# Substitutions in a nanobody against a GYD family protein

The surface this nanobody covered on its target, a GYD family protein, was helical. Alanines and other nonpolar side chains lay among charged ones, many of them lysines.

Target sequence: MTTYIVLLNYTQQGMQKIKESPARLDAAKKAFKAMGAELKEWYLVRGQYDAIVIAEAPNDKIAAKLALSIGAKGDIRTETLRAFTEDEYREIIAGVKVEIL

Starting nanobody: EVQLVESGGGLVQPGGSLRLSCAASGSISDFFGMAWYRQAPGKGRELVAGIFWFGLTNYADSVKGRFTISRDNAKNTLYLQMNSLRPEDTAVYYCAFDLYDERRLRLVDYWGQGTLVTVSS

Structure prediction before any mutation:
């Protein structure tokens, strides 16, 4: 399972139907599980983005299919970050070779 | 109020085919998912196939390659084409629609009453 951080903005269309946003989230959770993924956390945020999602998926192909298919409906626009957990980060750093003279 | 009516069930020989239909009546606003479930005697209800509002489909491993889910947007009708039927496919088949409920601001599931499929010699 790979971790993804999804940065989300509502489009103009999504804002016009903002009352449906919680229902879209509930449906998205079902769709993630059906694809072997999980939408783990959702946050409405104030700033450059409108929401942040923490998700897991088996691979990048499944994550991309979900993001593109949902985004194609035109209610949201997303930017997806492939994230490493703290443990994965520590393993990555441990493998970095730094030349010391 | 939305009502779902399944049809197309019946008795069929192993290796045969059936096509299930699920017609939705009433005022349909936005849907977020449509699916077929089945329940064999003494077993829990299981997902057979689904279509999400963004067009992707998924299938249970046991039916993949044999069953095809489709919809007719103009008629608000969901279909399940079942080919190469096996005795293990014997069950009551239910359709379900996930619809937006404006009063509750959430997704609500609607279920049909079911249609019996029997696969037997």
């Amino acid at each position: 399972m790979t971790t993804y951080i999804v940065l989300l903005n509502y489009t103009q269309q999504g804002m016009q139907k903002i009352k449906e946003s919680p229902a879209r989230l509930d449906a998205a959770k079902k769709a993630f599980k059906a694809m072997g993924a999980e939408l783990k956390e959702w946050y409405l945020v104030r700033g450059q983005y409108d929401a942040i999602v923490i998700a897991e998926a088996p691979n990048d192909k499944i994550a991309a299919k979900l993001a593109l298919s949902i985004g194609a409906k035109g209610d949201i626009r997303t930017e997806t970050l492939r994230a490493f957990t703290e443990d994965e980060y520590r393993e990555i750093i441990a493998g970095v070779k730094v030349e010391i003279l | 109020e939305v009502q779902l009516v399944e049809s197309g069930g019946g008795l069929v020989q192993p290796g045969g085919s059936l096509r299930l239909s699920c017609a939705a009546s009433g005022s349909i606003s936005d849907f977020f998912g449509m699916a077929w479930y089945r329940q064999a005697p003494g077993k829990g209800r299981e997902l057979v196939a689904g279509i999400f509002w963004f067009g992707l489909t998924n299938y249970a491993d046991s039916v993949k390659g044999r069953f095809t889910i489709s919809r007719d947007n103009a008629k608000n009708t969901l279909y399940l084409q079942m080919n190469s039927l096996r005795p293990e496919d014997t069950a009551v088949y239910y359709c379900a629609f996930d619809l937006y409920d404006e009063r509750r601001l959430r997704l609500v599931d609607y279920w049909g009453q079911g249609t019996l499929v029997t696969v037997s010699s």

One stretch of the site ran from target K19 to M35, another from K65 to K73. The binder met them with its three variable loops, CDR1, CDR2 and CDR3. Residues are numbered sequentially along each chain, not by an antibody scheme, and every substitution belongs to the binder. All structures and binding outcomes here were predicted, and none was measured.

## Y100→P

Y100→P, in CDR3, seemed to hurt predicted binding badly. The tyrosine had lain against target K19, E20 and A23 and hydrogen-bonded to the K19 backbone. Proline offers neither that reach nor a hydrogen-bond donor, which may be why no reliable pose emerged.

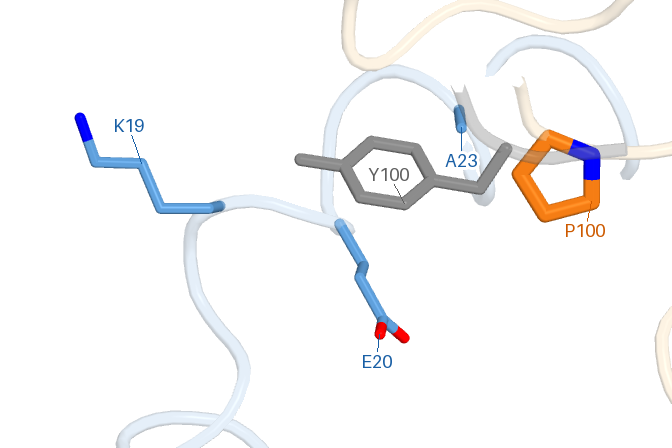
Y100→P beside target K19, E20 and A23, with the old side chain gray, the new one orange and target residues blue. Here and below, any dashes link polar atoms that lie close in one sampled model; the text goes by what most predictions agree on, which may be fewer bonds.

## D98→L/L107→F

Introducing D98→L/L107→F into CDR3 brought a steep decline in predicted binding, with no dependable pose. Leucine could not keep D98's salt bridge to target K30, and phenylalanine added bulk where L107 had touched target A23, D26 and A27. Either could have been responsible.

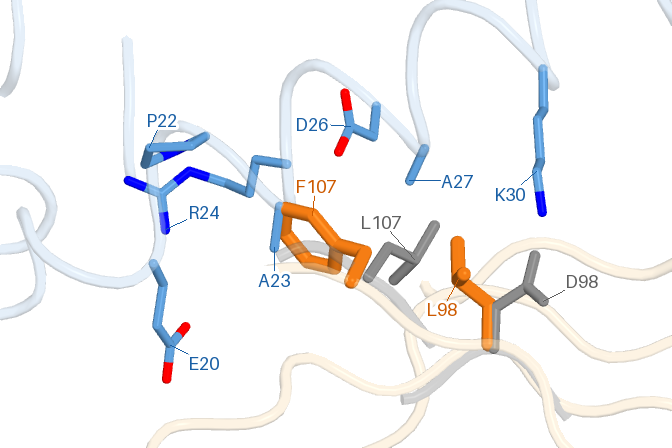
D98→L/L107→F laid onto the earlier pose, near target A23, D26, A27 and K30.

## F54→I

With F54→I in CDR2, predicted engagement improved over the running best. Isoleucine kept the contacts with target S69, I70 and K73 but gave up A31. Binder L56 gained target K65, while W53 lost target I70 and Y100 stopped packing against target K19. The smaller, branched side chain may have let the loop settle differently. This candidate became the running best.

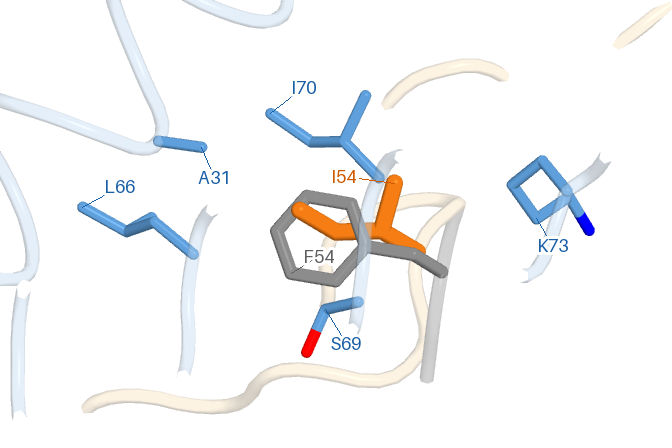
F54→I among target A31, S69, I70 and K73.

## W53→F/L56→D

The CDR2 pair W53→F/L56→D looked very damaging to modelled binding and left the pose uncertain. W53 had covered target A27, A28 and K73, with a backbone hydrogen bond to K73, while L56 had touched target M35, K65 and S69. Shrinking the ring and placing a charge beside methionine could each have cost nonpolar contact.

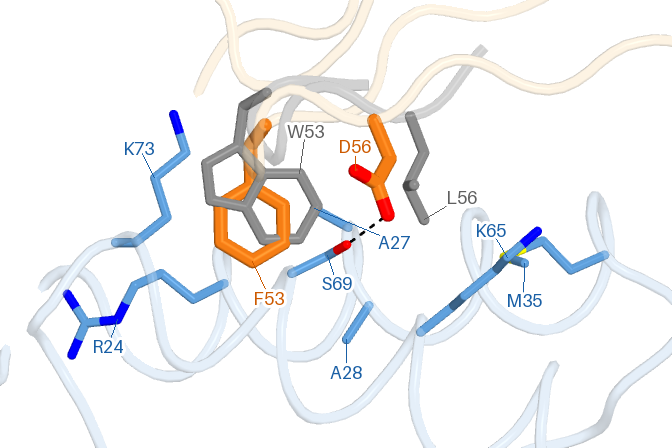
W53→F/L56→D with target A27, A28, M35, K65, S69 and K73.

## W53→L/L56→F

Putting in W53→L/L56→F gave a large drop in expected binding, again without a trustworthy pose. Both positions stayed hydrophobic, so that property alone apparently was not enough. Leucine may have covered too little of target A27 and A28, or phenylalanine may have fitted poorly beside target M35.

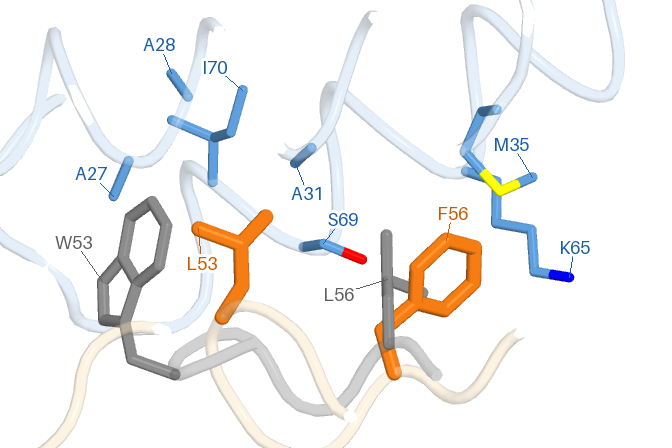
W53→L/L56→F near target A27, A28, M35 and K65.

## Y100→P/E102→R

Under Y100→P/E102→R, predicted engagement fell far below the running best, and the binder could not be placed with confidence. E102, in CDR3, had made no lasting target contact. Losing the tyrosine's hydrogen bond to target K19 seemed the likelier cause, given proline's earlier result.

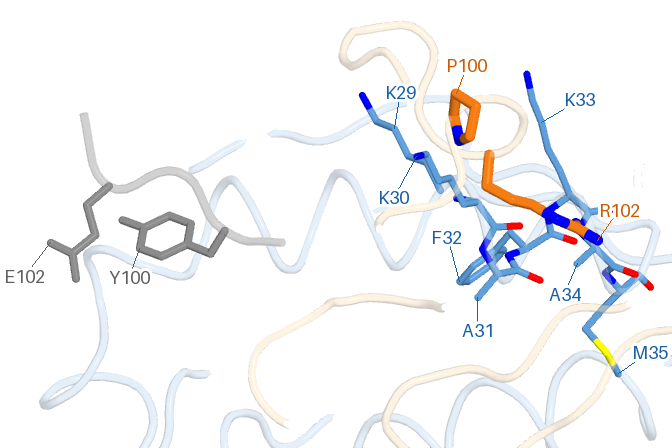
Y100→P/E102→R laid onto the earlier pose, with target K29 through M35 drawn.

## I54→L

I54→L appeared to harm predicted binding severely, and no reliable pose remained. Leucine merely moves the side chain's branch point, so the fit against target S69, I70 and K73 may be sensitive to shape. Size alone could not explain it, since the larger phenylalanine had held a pose here.

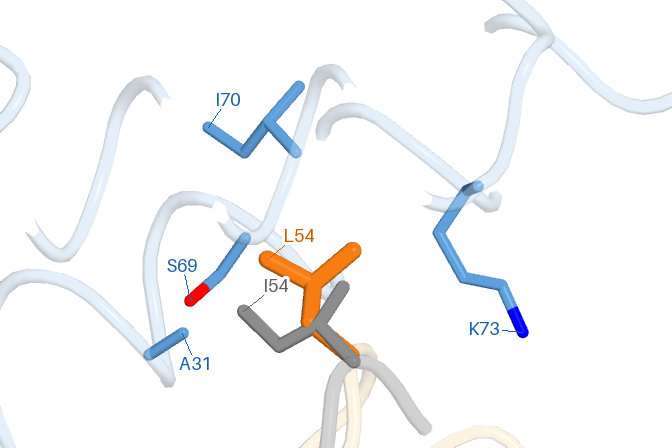
I54→L beside target S69, I70 and K73.

## Y100→P alongside I54

Introducing Y100→P alone into the I54 design produced a sharp decline in computed binding and an unresolved pose. The altered CDR2 apparently could not make up for the tyrosine's hydrogen bond to target K19 and its contacts with E20 and A23.

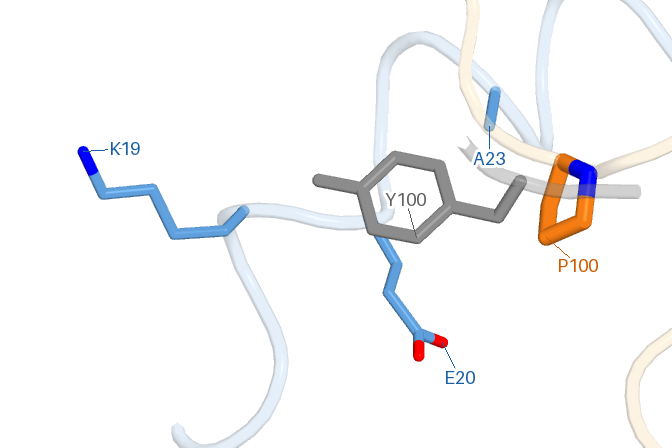
Y100→P laid onto the earlier pose, by target K19, E20 and A23.

## F52→L/L107→F

For F52→L/L107→F, modelled engagement was greatly reduced, with no convincing pose. The ring of F52, in CDR2, had rested on target K30, A31 and A34, and L107 on target A23, D26 and A27. Reduced coverage at the first site or crowding at the second was plausible.

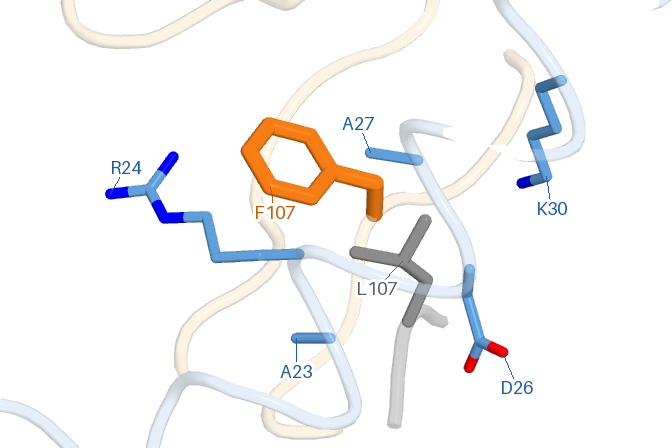
L107→F near target A23, D26, A27 and K30.

## W53→D/L107→M

W53→D/L107→M seemed to hurt predicted binding, though a pose survived. Aspartate traded tryptophan's packing for salt bridges to target R24 and K73, keeping the backbone hydrogen bond to K73. Methionine lost target A23 but made a backbone hydrogen bond to D26. Binder F32, N58 and D98 also gained contacts. Exposed salt bridges often repay little, and these may not have replaced the tryptophan's broad surface.

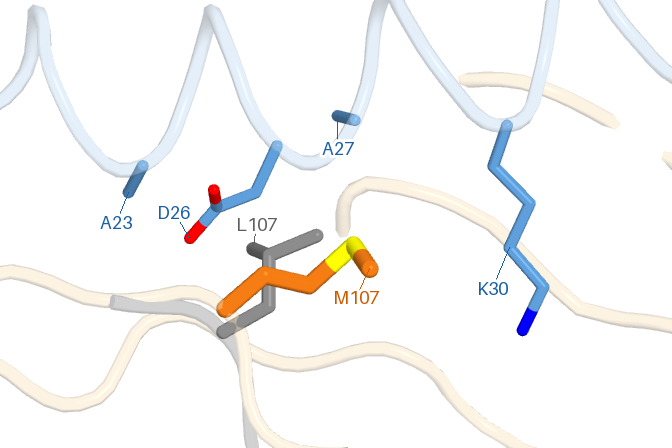
L107→M with target A23, D26, A27 and K30.

## G33→Y/E102→R

Adding G33→Y/E102→R, in CDR1 and CDR3 respectively, brought an improvement in predicted binding. Neither position touched the target consistently, before or after. Binder F32 gained target E20, while L107 lost target D26 and D109 lost its salt bridge to target K30. These contacts did not explain the gain, and neither substitution could be credited alone, although an effect on loop shape was possible. Both were carried forward in the new running best.

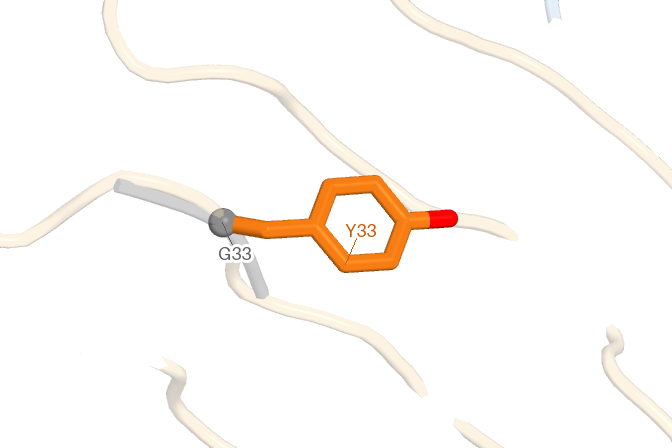
G33→Y, with no target residue close enough to be drawn.

## I54→F/L105→G

With I54→F/L105→G, expected engagement dropped far below the running best. Phenylalanine regained target A31, while glycine removed the faint touch between CDR3's L105 and target K19. Binder F32 lost target E20, and L56 lost target S69. Phenylalanine had already been the less favored residue at 54, but its share of this loss was unclear.

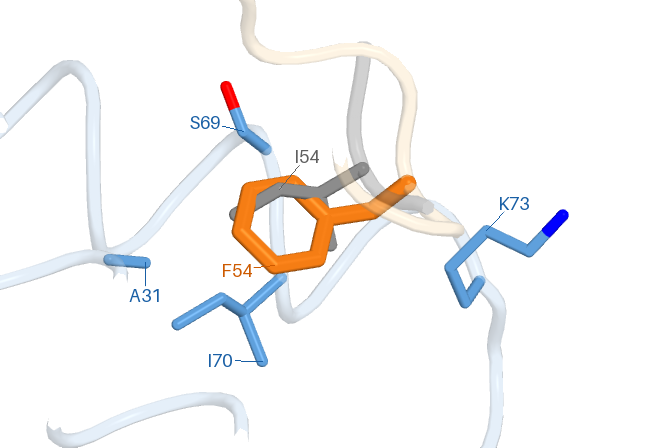
I54→F among target A31, S69, I70 and K73.

## R103→E/L105→G

The CDR3 pair R103→E/L105→G appeared to weaken modelled binding. Position 103 had no persistent target contact with either charge. Glycine again let go of target K19, and binder F32 lost target E20. So little changed at the interface that the cause may have lain within the loop.

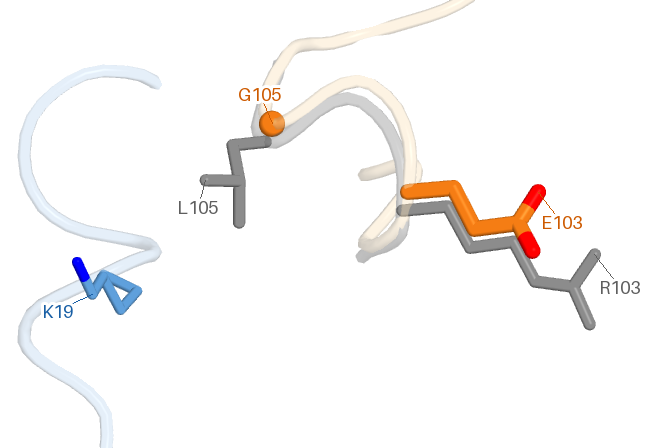
R103→E/L105→G with target K19.

## Y100→P/L105→G

Introducing Y100→P/L105→G led to a decline in predicted binding, but this time proline was compatible with a pose. It kept only target E20, while glycine grazed target K19, P22 and A23. Binder F32 picked up target A23, L107 regained target D26, and L56 lost target S69. Glycine's flexibility may have helped accommodate the proline, though the design also now carried Y33 and R102.

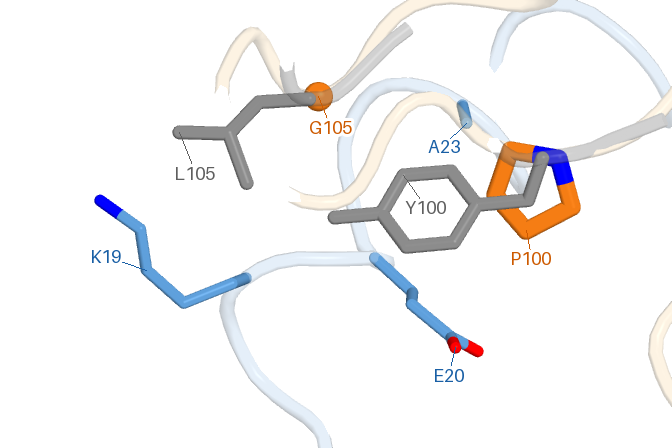
Y100→P/L105→G beside target K19, E20 and A23.

## L105→G

With L105→G alone, computed engagement was far lower than for the running best. Beyond the light touch on target K19, binder F32 lost target E20 and L107 lost target A27. The leucine may have helped organize CDR3, although the milder losses when glycine came paired with E103 or P100 suggested that its role depended on its neighbors.

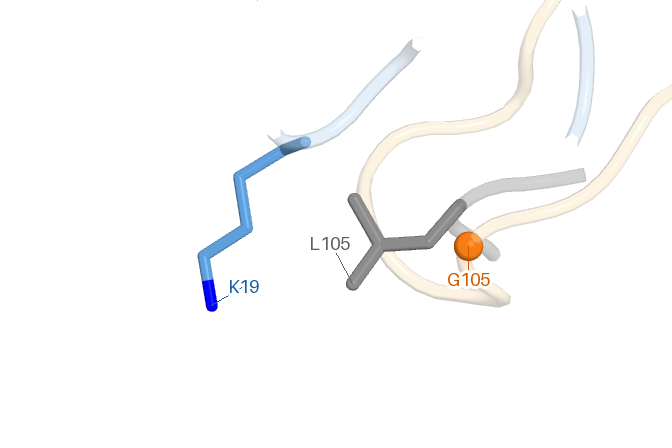
L105→G near target K19.

## L56→Y

L56→Y seemed to hurt predicted binding. Tyrosine kept the CDR2 contacts with target M35, K65 and S69 and added hydrogen bonds to S69 and the K65 backbone, while binder W53 gained target A31. The extra contacts did not account for the decline; perhaps the ring's bulk or the cost of burying its hydroxyl outweighed them.

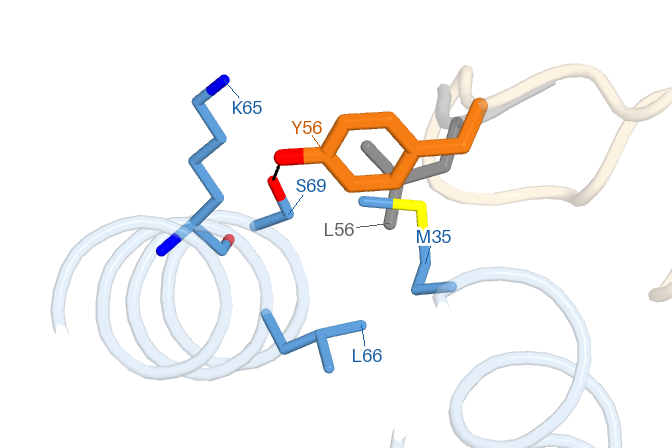
L56→Y with target M35, K65, L66 and S69.

## D30→P/W53→Y

Bringing in D30→P/W53→Y caused a large fall in expected binding and left no credible pose. Proline removed an unfavorable charge pairing between CDR1's D30 and target E20, but also constrained the backbone. Tyrosine offered a smaller ring where W53 had spanned target R24, A27, A28 and K73. The two effects could not be separated.

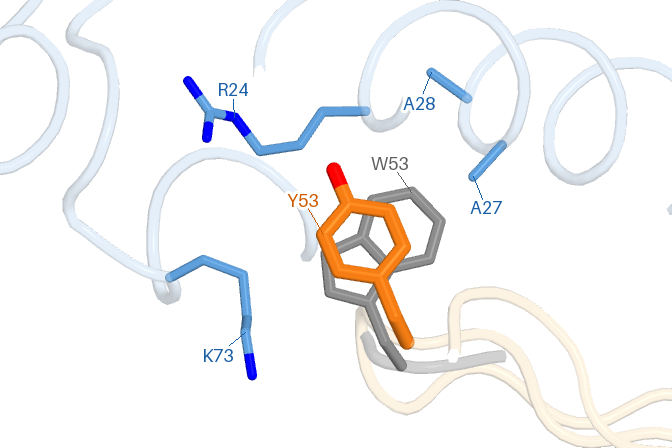
W53→Y beside target R24, A27, A28 and K73.

## Y100→P/L107→F

Under Y100→P/L107→F, predicted engagement was much poorer than for the running best, and the pose was unreliable. The pair removed the tyrosine's hydrogen bond to target K19 and enlarged the side chain facing target A23 and A27, possibly disturbing CDR3 in both places.

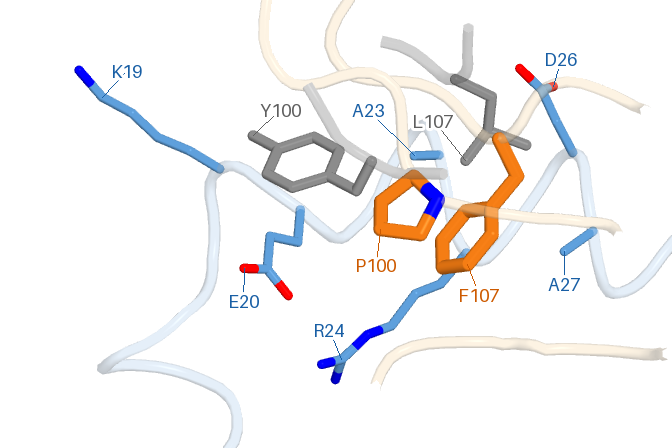
Y100→P/L107→F near target K19, E20, A23 and A27.

## What this target wants from a binder

The best design overall carried G33→Y/F54→I/E102→R. Its predicted binding was far better than the starting nanobody's, although confidence in the modelled interface was only moderate.

Final sequence: EVQLVESGGGLVQPGGSLRLSCAASGSISDFFYMAWYRQAPGKGRELVAGIFWIGLTNYADSVKGRFTISRDNAKNTLYLQMNSLRPEDTAVYYCAFDLYDRRRLRLVDYWGQGTLVTVSS

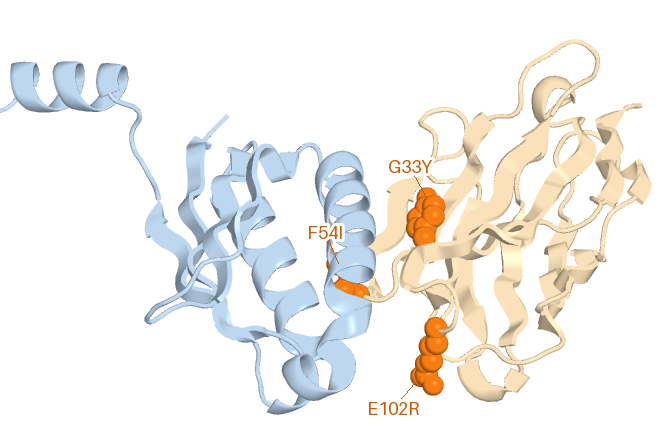
The final complex, with the target pale blue, the binder pale orange and the side chains that differ from the start as orange spheres.

The predictions favored a hydrophobic CDR2 of particular shape. Binder F52 covered target K30, A31 and A34, and W53 spanned target R24, A27, A28 and K73. Alanines leave room for such rings, though neither position was tested alone. Against target S69, I70 and K73, isoleucine at 54 beat phenylalanine and leucine. Beside target M35, leucine at 56 beat tyrosine.

In CDR3, the favored design kept Y100 hydrogen-bonded to the target K19 backbone, acidic D98 paired with target K30, aliphatic L107 on target A23 and A27, and leucine at 105. In CDR1, F32 lay on target E20, R24 and A27. Y33 and R102 were favored as a pair, without steady contacts of their own.

The predictions argued against proline at 100 and glycine at 105. Replacing W53 or putting phenylalanine at 107 also fared poorly every time, though always alongside another substitution. Added hydrogen bonds and salt bridges were no guarantee of better predicted binding on this surface.